User: The target is TsaE, a tRNA threonylcarbamoyladenosine biosynthesis protein from Syntrophomonadaceae: MDLIINSEEEMLALGKHMASLLEADDVVYLMGELGVGKTTLVRGIARARGYNGRVTSPTFTLMNIYEVDPPLYHFDFYRLETGDTFDLGLEDYLERKGISLIEWPNLTDQSLPAEALLVTISLLYDDYELARCVQITARGAKYEKKLEGLMQFVHSGHR

The starting design is a 93-residue minibinder: LRPKEKKFYKQNIKTKWLQNEFYSSKDLEEKKRLAKEVIKELKIDLQLLKNIIDSGEASEEDLKMHKEVYRELEKDLIYWKQQKKEVEAEIAQ

This is the structural model for those sequences.
Amino acid sequence: MDLIINSEEEMLALGKHMASLLEADDVVYLMGELGVGKTTLVRGIARARGYNGRVTSPTFTLMNIYEVDPPLYHFDFYRLETGDTFDLGLEDYLERKGISLIEWPNLTDQSLPAEALLVTISLLYDDYELARCVQITARGAKYEKKLEGLMQFVHSGHR
Amino acid sequence: LRPKEKKFYKQNIKTKWLQNEFYSSKDLEEKKRLAKEVIKELKIDLQLLKNIIDSGEASEEDLKMHKEVYRELEKDLIYWKQQKKEVEAEIAQ
């Protein structure tokens, strides 16, 4: 599923639609260069699920927990090397009845869940002030069903 | 990550998990116990992060960010001491 996102408000709205489909123990991988909108999408998800606090990238805190029900676990693996996820025991936290939103995943890391929604955000025309291309794919049957549900929201014309 | 950073993050993730357990609990005595434990673990977090800051091993950019996280943890410690007081007051009612 490919989308053109023309503004911060549209990225937040995409987050709102995704939030309606996410459930406890769901995993979302967020990929794309620095500043493309990964954290804005997380903010949209968090706001839609009732979080009213500040949402920023946890690059130097590694993880933020947003206290909603189910909780949102916001990770940023930018500073990590492959061995670090195992050394920190991070997989133990990914099945703790929350929704995990993971920026900068290493998708070859076998300590991370293989099944997830995969979101890639890229610049359209290589310009940070212009639109984004957002690609959403699914790995695993439950995520394929969620992706189908998201496509219904987007294609309905009434978001 | 460097060894001191791995030690800090492993400890700080434990602290964040205890905070999450506090918010998930509906038992006031359990919330009191969890708040006390969060305070204890935050003090350990602060010491481990101070060791990273004082080591001189971080780049200037990383050092600036570690100092910002240290200040936020100091605010968290104050907040959790107040949370414990509020739970104690609620139990006393």

Where do they meet?

Model: All structures and outcomes here are computed predictions, not measurements. The binder's first helix lies across the target's Phe60–Leu62 loop, strand residues Met63, Ile65 and Tyr73, and helical Tyr93. Near its start, it pairs charges with the target's Arg79, Asp84 and Asp87. The binder's third helix covers target Phe60.

User: How does a candidate with Ser24→Gln and Met65→Gln fare?

Model: Binder Ser24, in helix 1, has no stable contact, while Met65, in helix 3, rests on target Phe60. The candidate ranks better and becomes the template for further edits. Gln24 grazes target Pro71 and Gln65 stays on Phe60, which hardly explains the gain.

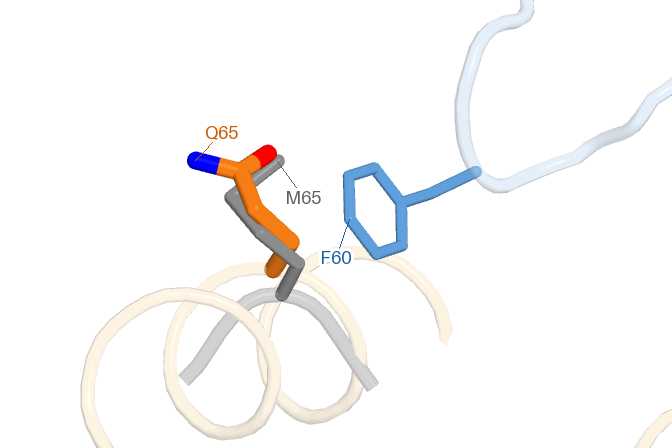
Met65→Gln beside target Phe60, with the old side chain gray, the new one orange and target residues blue. Each close-up shows one of several predicted models, with close polar atoms joined by dashes; the discussion ignores those that don't recur across predictions.

User: What about Lys16→Gln with Gln65→Glu?

Model: Binder Lys16, in helix 1, hydrogen-bonds to the backbone of target Thr61 and Met63; Gln65 touches target Phe60. The modelled interaction gets weaker. Gln16 bonds to the target backbone at Met63 and Ile65, while Glu65 remains on Phe60. Both edits make the binder more negative, which may suit this acidic site poorly.

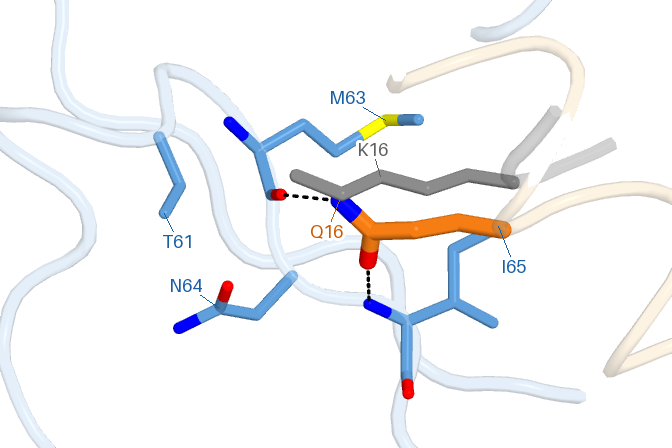
Lys16→Gln with target Thr61, Met63, Asn64 and Ile65.

User: And Asn20→His?

Model: Binder Asn20, in helix 1, touches target Ile65 and hydrogen-bonds to Tyr73. Predicted binding is improved, making this the template. His20 lies against target Ile65, Glu67 and Pro71 and hydrogen-bonds to Glu67. Its ring probably helps by combining broad packing with a polar bond.

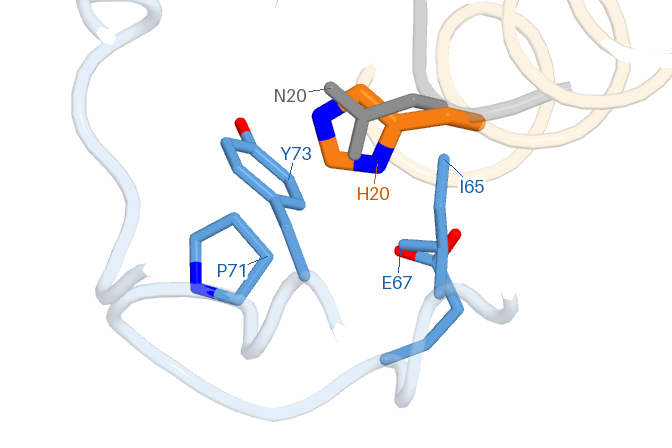
Asn20→His among target Ile65, Glu67, Pro71 and Tyr73.

User: What does Gln65→Met do?

Model: Binder Gln65 sits on target Phe60. Restoring methionine leaves predicted binding unchanged, so the template keeps glutamine. Met65 covers the same ring, suggesting that either side chain supplies enough surface.

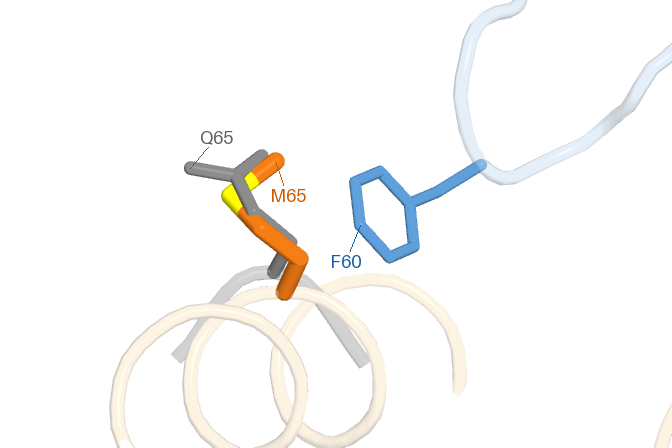
Gln65→Met against target Phe60.

User: How about Val69→Gln?

Model: Binder Val69, in helix 3, contacts target Thr61. The edit is predicted to be tolerated but is not kept. Gln69 hydrogen-bonds to the backbone of target Phe60, while binder Asp62 loses its salt bridge to target Arg79, so gains and losses may cancel.

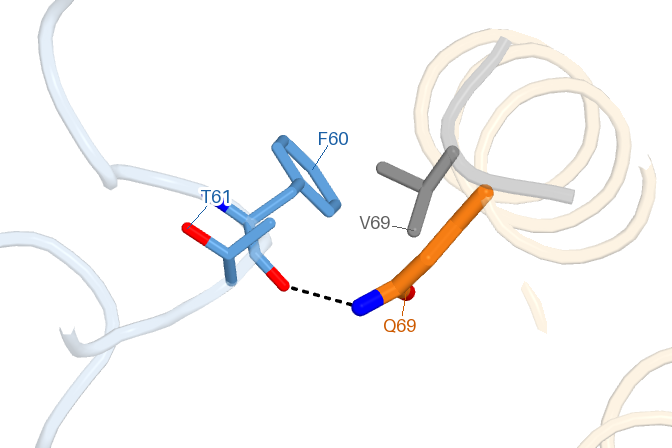
Val69→Gln near target Phe60 and Thr61.

User: What follows from His20→Thr and Asp62→Gly?

Model: Binder His20 spans target Ile65, Glu67 and Pro71; Asp62, in helix 3, meets target Phe60 and Arg79. This candidate underperforms in silico. Thr20 keeps the Glu67 bond but leaves Ile65, and Gly62 loses the salt bridge and most of the packing. Smaller side chains may cover too little, and glycine may also loosen the helix.

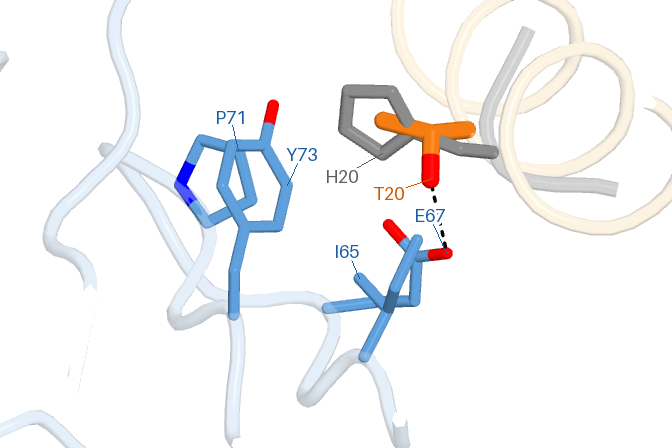
His20→Thr with target Ile65, Glu67, Pro71 and Tyr73.

User: And Gln65→His?

Model: Binder Gln65 leans on target Phe60. The candidate ranks about level, and the template stands. His65 makes the same contact, so an aromatic ring apparently adds little here.

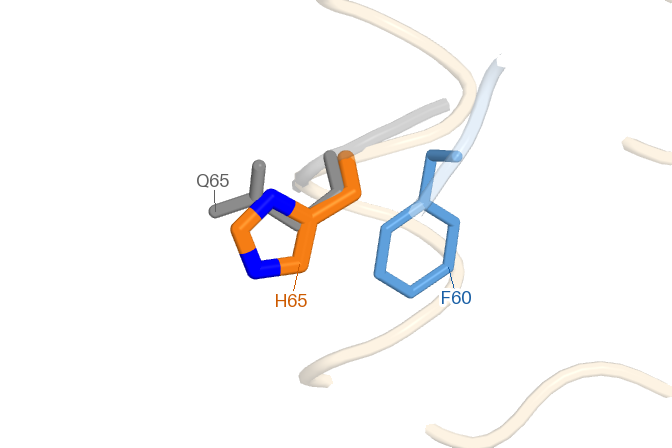
Gln65→His beside target Phe60.

User: How do Lys6→Asn and Val69→Leu compare with the template?

Model: Binder Lys6, in helix 1, forms salt bridges with target Asp84 and Asp87; Val69 touches target Thr61. Predicted binding is reduced. Both replacements only skim the target. Losing the positive charge facing those aspartates is a plausible cause, though the leucine may contribute.

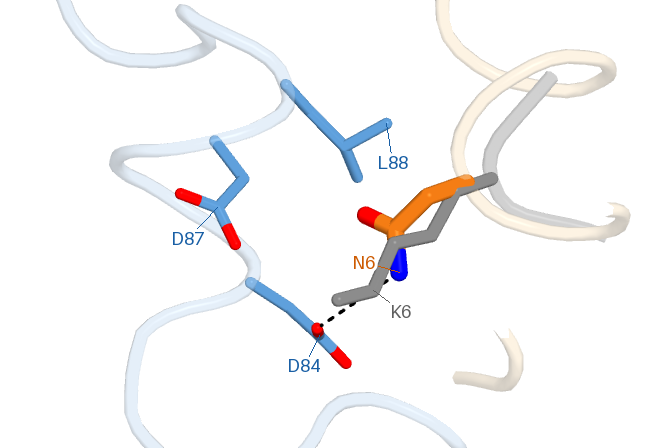
Lys6→Asn facing target Asp84, Asp87 and Leu88.

User: What about Tyr9→Phe with Trp17→Met?

Model: Both sit in binder helix 1. Tyr9 lines the target's Phe60–Leu62 loop and hydrogen-bonds to Arg79; Trp17 contacts target Ile65, Tyr73, Tyr93 and Arg96. The candidate ranks far worse. Phe9 keeps the loop contacts but lacks the hydroxyl for Arg79, and Met17 reaches only Tyr93 and Arg96. These losses may compound, but neither edit can be blamed alone.

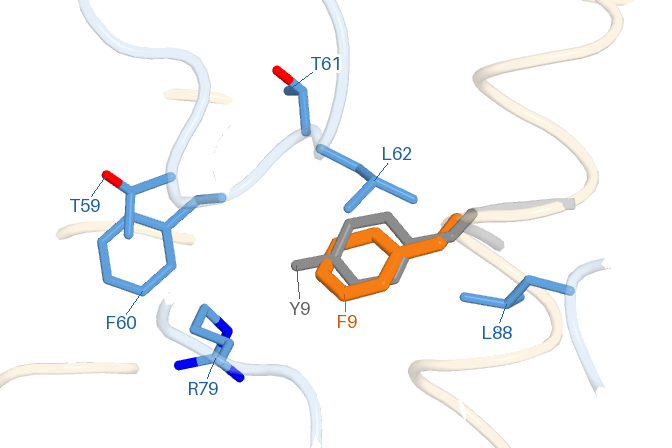
Tyr9→Phe beside target Phe60, Thr61, Leu62 and Arg79.

User: And Ile13→Trp with Asp62→Tyr?

Model: Binder Ile13, in helix 1, nestles against target Leu62, Met63 and Tyr93; Asp62 meets target Phe60 and Arg79. Predicted binding is unchanged, and neither edit is kept. Trp13 adds contacts including target Phe75 and Leu88, but Tyr62 forms no salt bridge, and binder Trp17 and His20 leave target Ile65. The added bulk seems to trade some contacts for others.

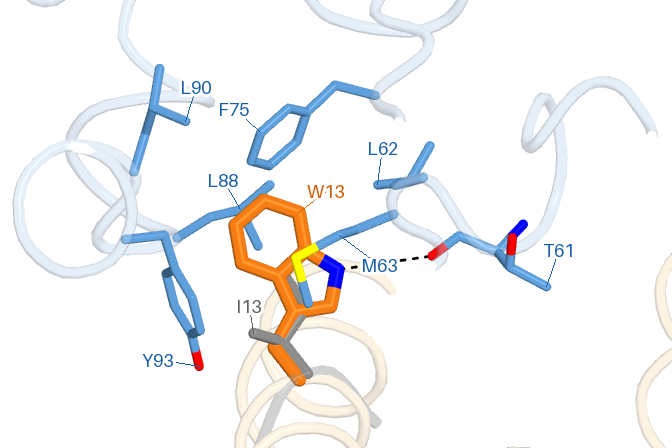
Ile13→Trp among target Leu62, Met63, Phe75, Leu88 and Tyr93.

User: What happens with Lys16→Leu and Trp17→Arg?

Model: Binder Lys16 hydrogen-bonds to target Thr61 and Met63, and Trp17 covers the patch around target Tyr73 and Tyr93. The modelled interaction gets much weaker. Leu16 touches Met63 without those bonds. Arg17 gains a salt bridge to target Asp92 but abandons the packing and approaches the positive Arg96. Lost bonds, lost packing and repulsion could all contribute.

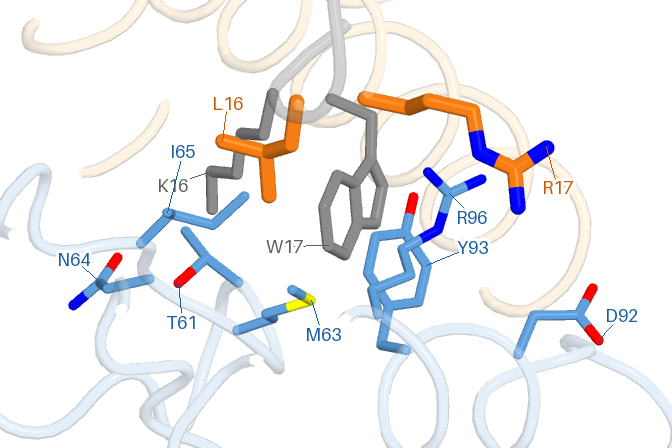
Trp17→Arg and Lys16→Leu with target Thr61, Met63, Asp92, Tyr93 and Arg96.

User: How about Glu5→Thr and Tyr9→Gln?

Model: Binder Glu5, in helix 1, forms a salt bridge with target Arg79; Tyr9 bonds to that arginine and lines the Phe60 loop. The pair outperforms in silico and becomes the template. Thr5 brushes target Phe60, while Gln9 bonds to its backbone and touches target Leu62. Binder Phe8 and Leu49 now reach Phe60 too, so the smaller side chains may let that ring settle against the binder.

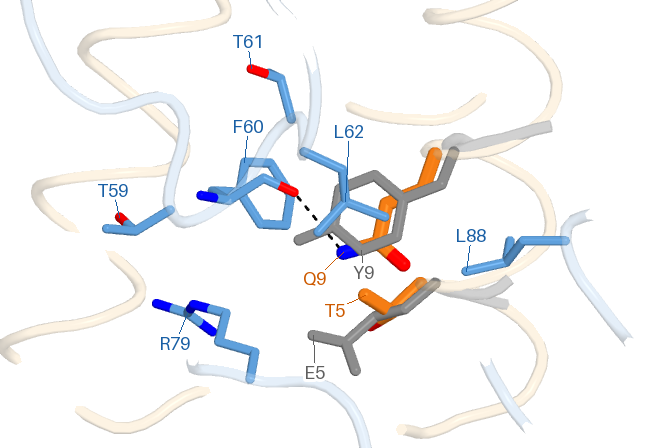
Tyr9→Gln and Glu5→Thr near target Phe60, Thr61, Leu62 and Arg79.

User: What do Trp17→Met and Tyr23→Lys do?

Model: Binder Trp17 contacts target Ile65, Tyr73, Tyr93 and Arg96; Tyr23, further along helix 1, touches target Glu67. The pair is predicted to be tolerated, and the template stays. Met17 lies against target Met63, Tyr93 and Arg96, and Lys23 remains on Glu67. In this setting, a flexible hydrophobic side chain can apparently stand in for tryptophan.

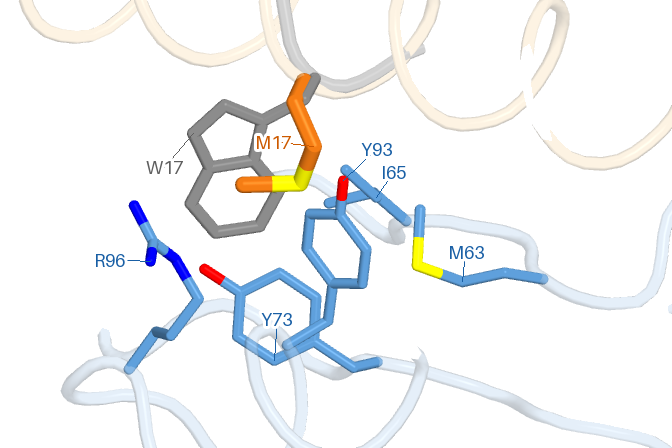
Trp17→Met among target Met63, Ile65, Tyr73, Tyr93 and Arg96.

User: And Asn12→Leu with His20→Tyr?

Model: Binder Asn12, in helix 1, scarcely reaches target Thr61; His20 combines packing with its bond to target Glu67. The pair is predicted to be damaging. Leu12 rests on Thr61, while binder Lys16 loses its bond there. Tyr20 retains target Ile65 and Pro71 but loses Glu67. Either missing hydrogen bond could matter.

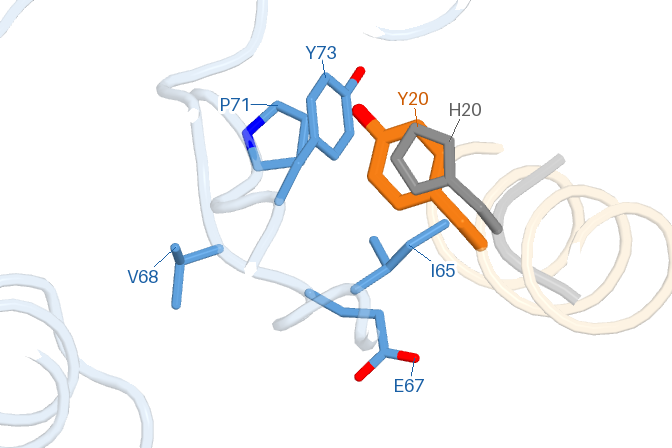
His20→Tyr with target Ile65, Glu67, Pro71 and Tyr73.

User: What about Gln9→Leu and Ile13→Met?

Model: Binder Gln9 bonds to the backbone of target Phe60; Ile13 touches target Leu62, Met63 and Tyr93. The candidate ranks about the same and is not kept. Leu9 contacts target Thr61 and Leu62, and Met13 meets target Met63, Leu88, Leu90 and Tyr93. New hydrophobic contact may offset the lost bond.

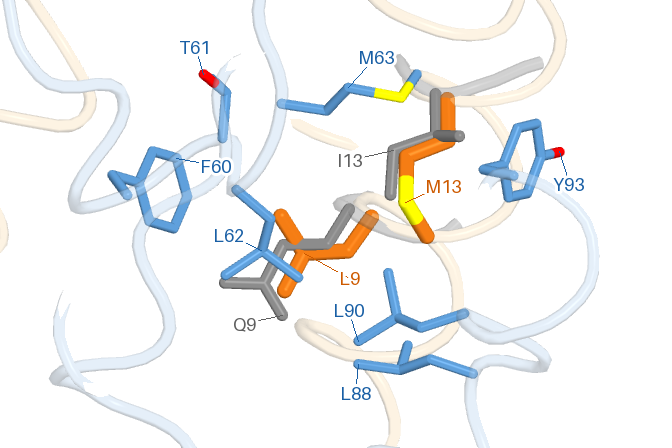
Ile13→Met and Gln9→Leu beside target Phe60, Leu62, Met63, Leu88, Leu90 and Tyr93.

User: Which design ranks best overall?

Model: The template carrying Glu5→Thr, Tyr9→Gln, Asn20→His, Ser24→Gln and Met65→Gln ranks far better than the start and has a confidently predicted interface: LRPKTKKFQKQNIKTKWLQHEFYQSKDLEEKKRLAKEVIKELKIDLQLLKNIIDSGEASEEDLKQHKEVYRELEKDLIYWKQQKKEVEAEIAQ

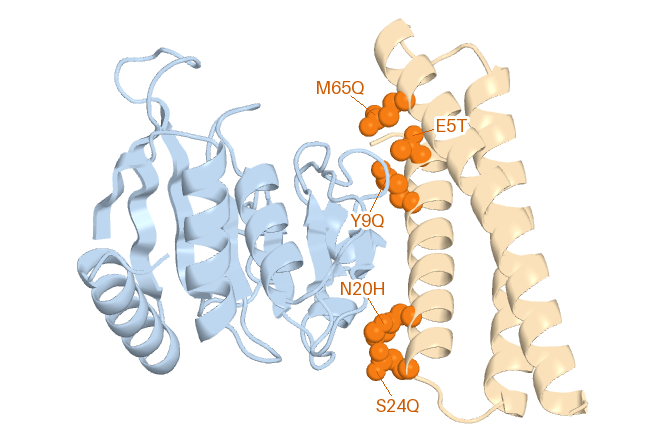
The final complex, with the target pale blue, the binder pale orange and side chains that differ from the start as orange spheres.

User: What does this target want from a binder?

Model: The predictions favor hydrophobic side chains at binder positions 13 and 17, against target Tyr93 and its surroundings, with some freedom of shape. Around them, they favor Lys6 facing target Asp84 and Asp87, Lys16 bonding to the target backbone at Met63, and His20 both packing and bonding at target Glu67. That histidine is the only gain traced to a single edit.

Target Phe60 is surrounded by binder Phe8, Leu49, Gln65, His66 and Val69, with Thr5 and Gln9 favored as a pair nearby. Binder position 65 accepts glutamine, methionine or histidine alike.

The warnings all come from paired edits. The predictions disfavor candidates that replace Lys6, Lys16 or His20, and above all those combining Leu16 with Arg17, or Phe9 with Met17.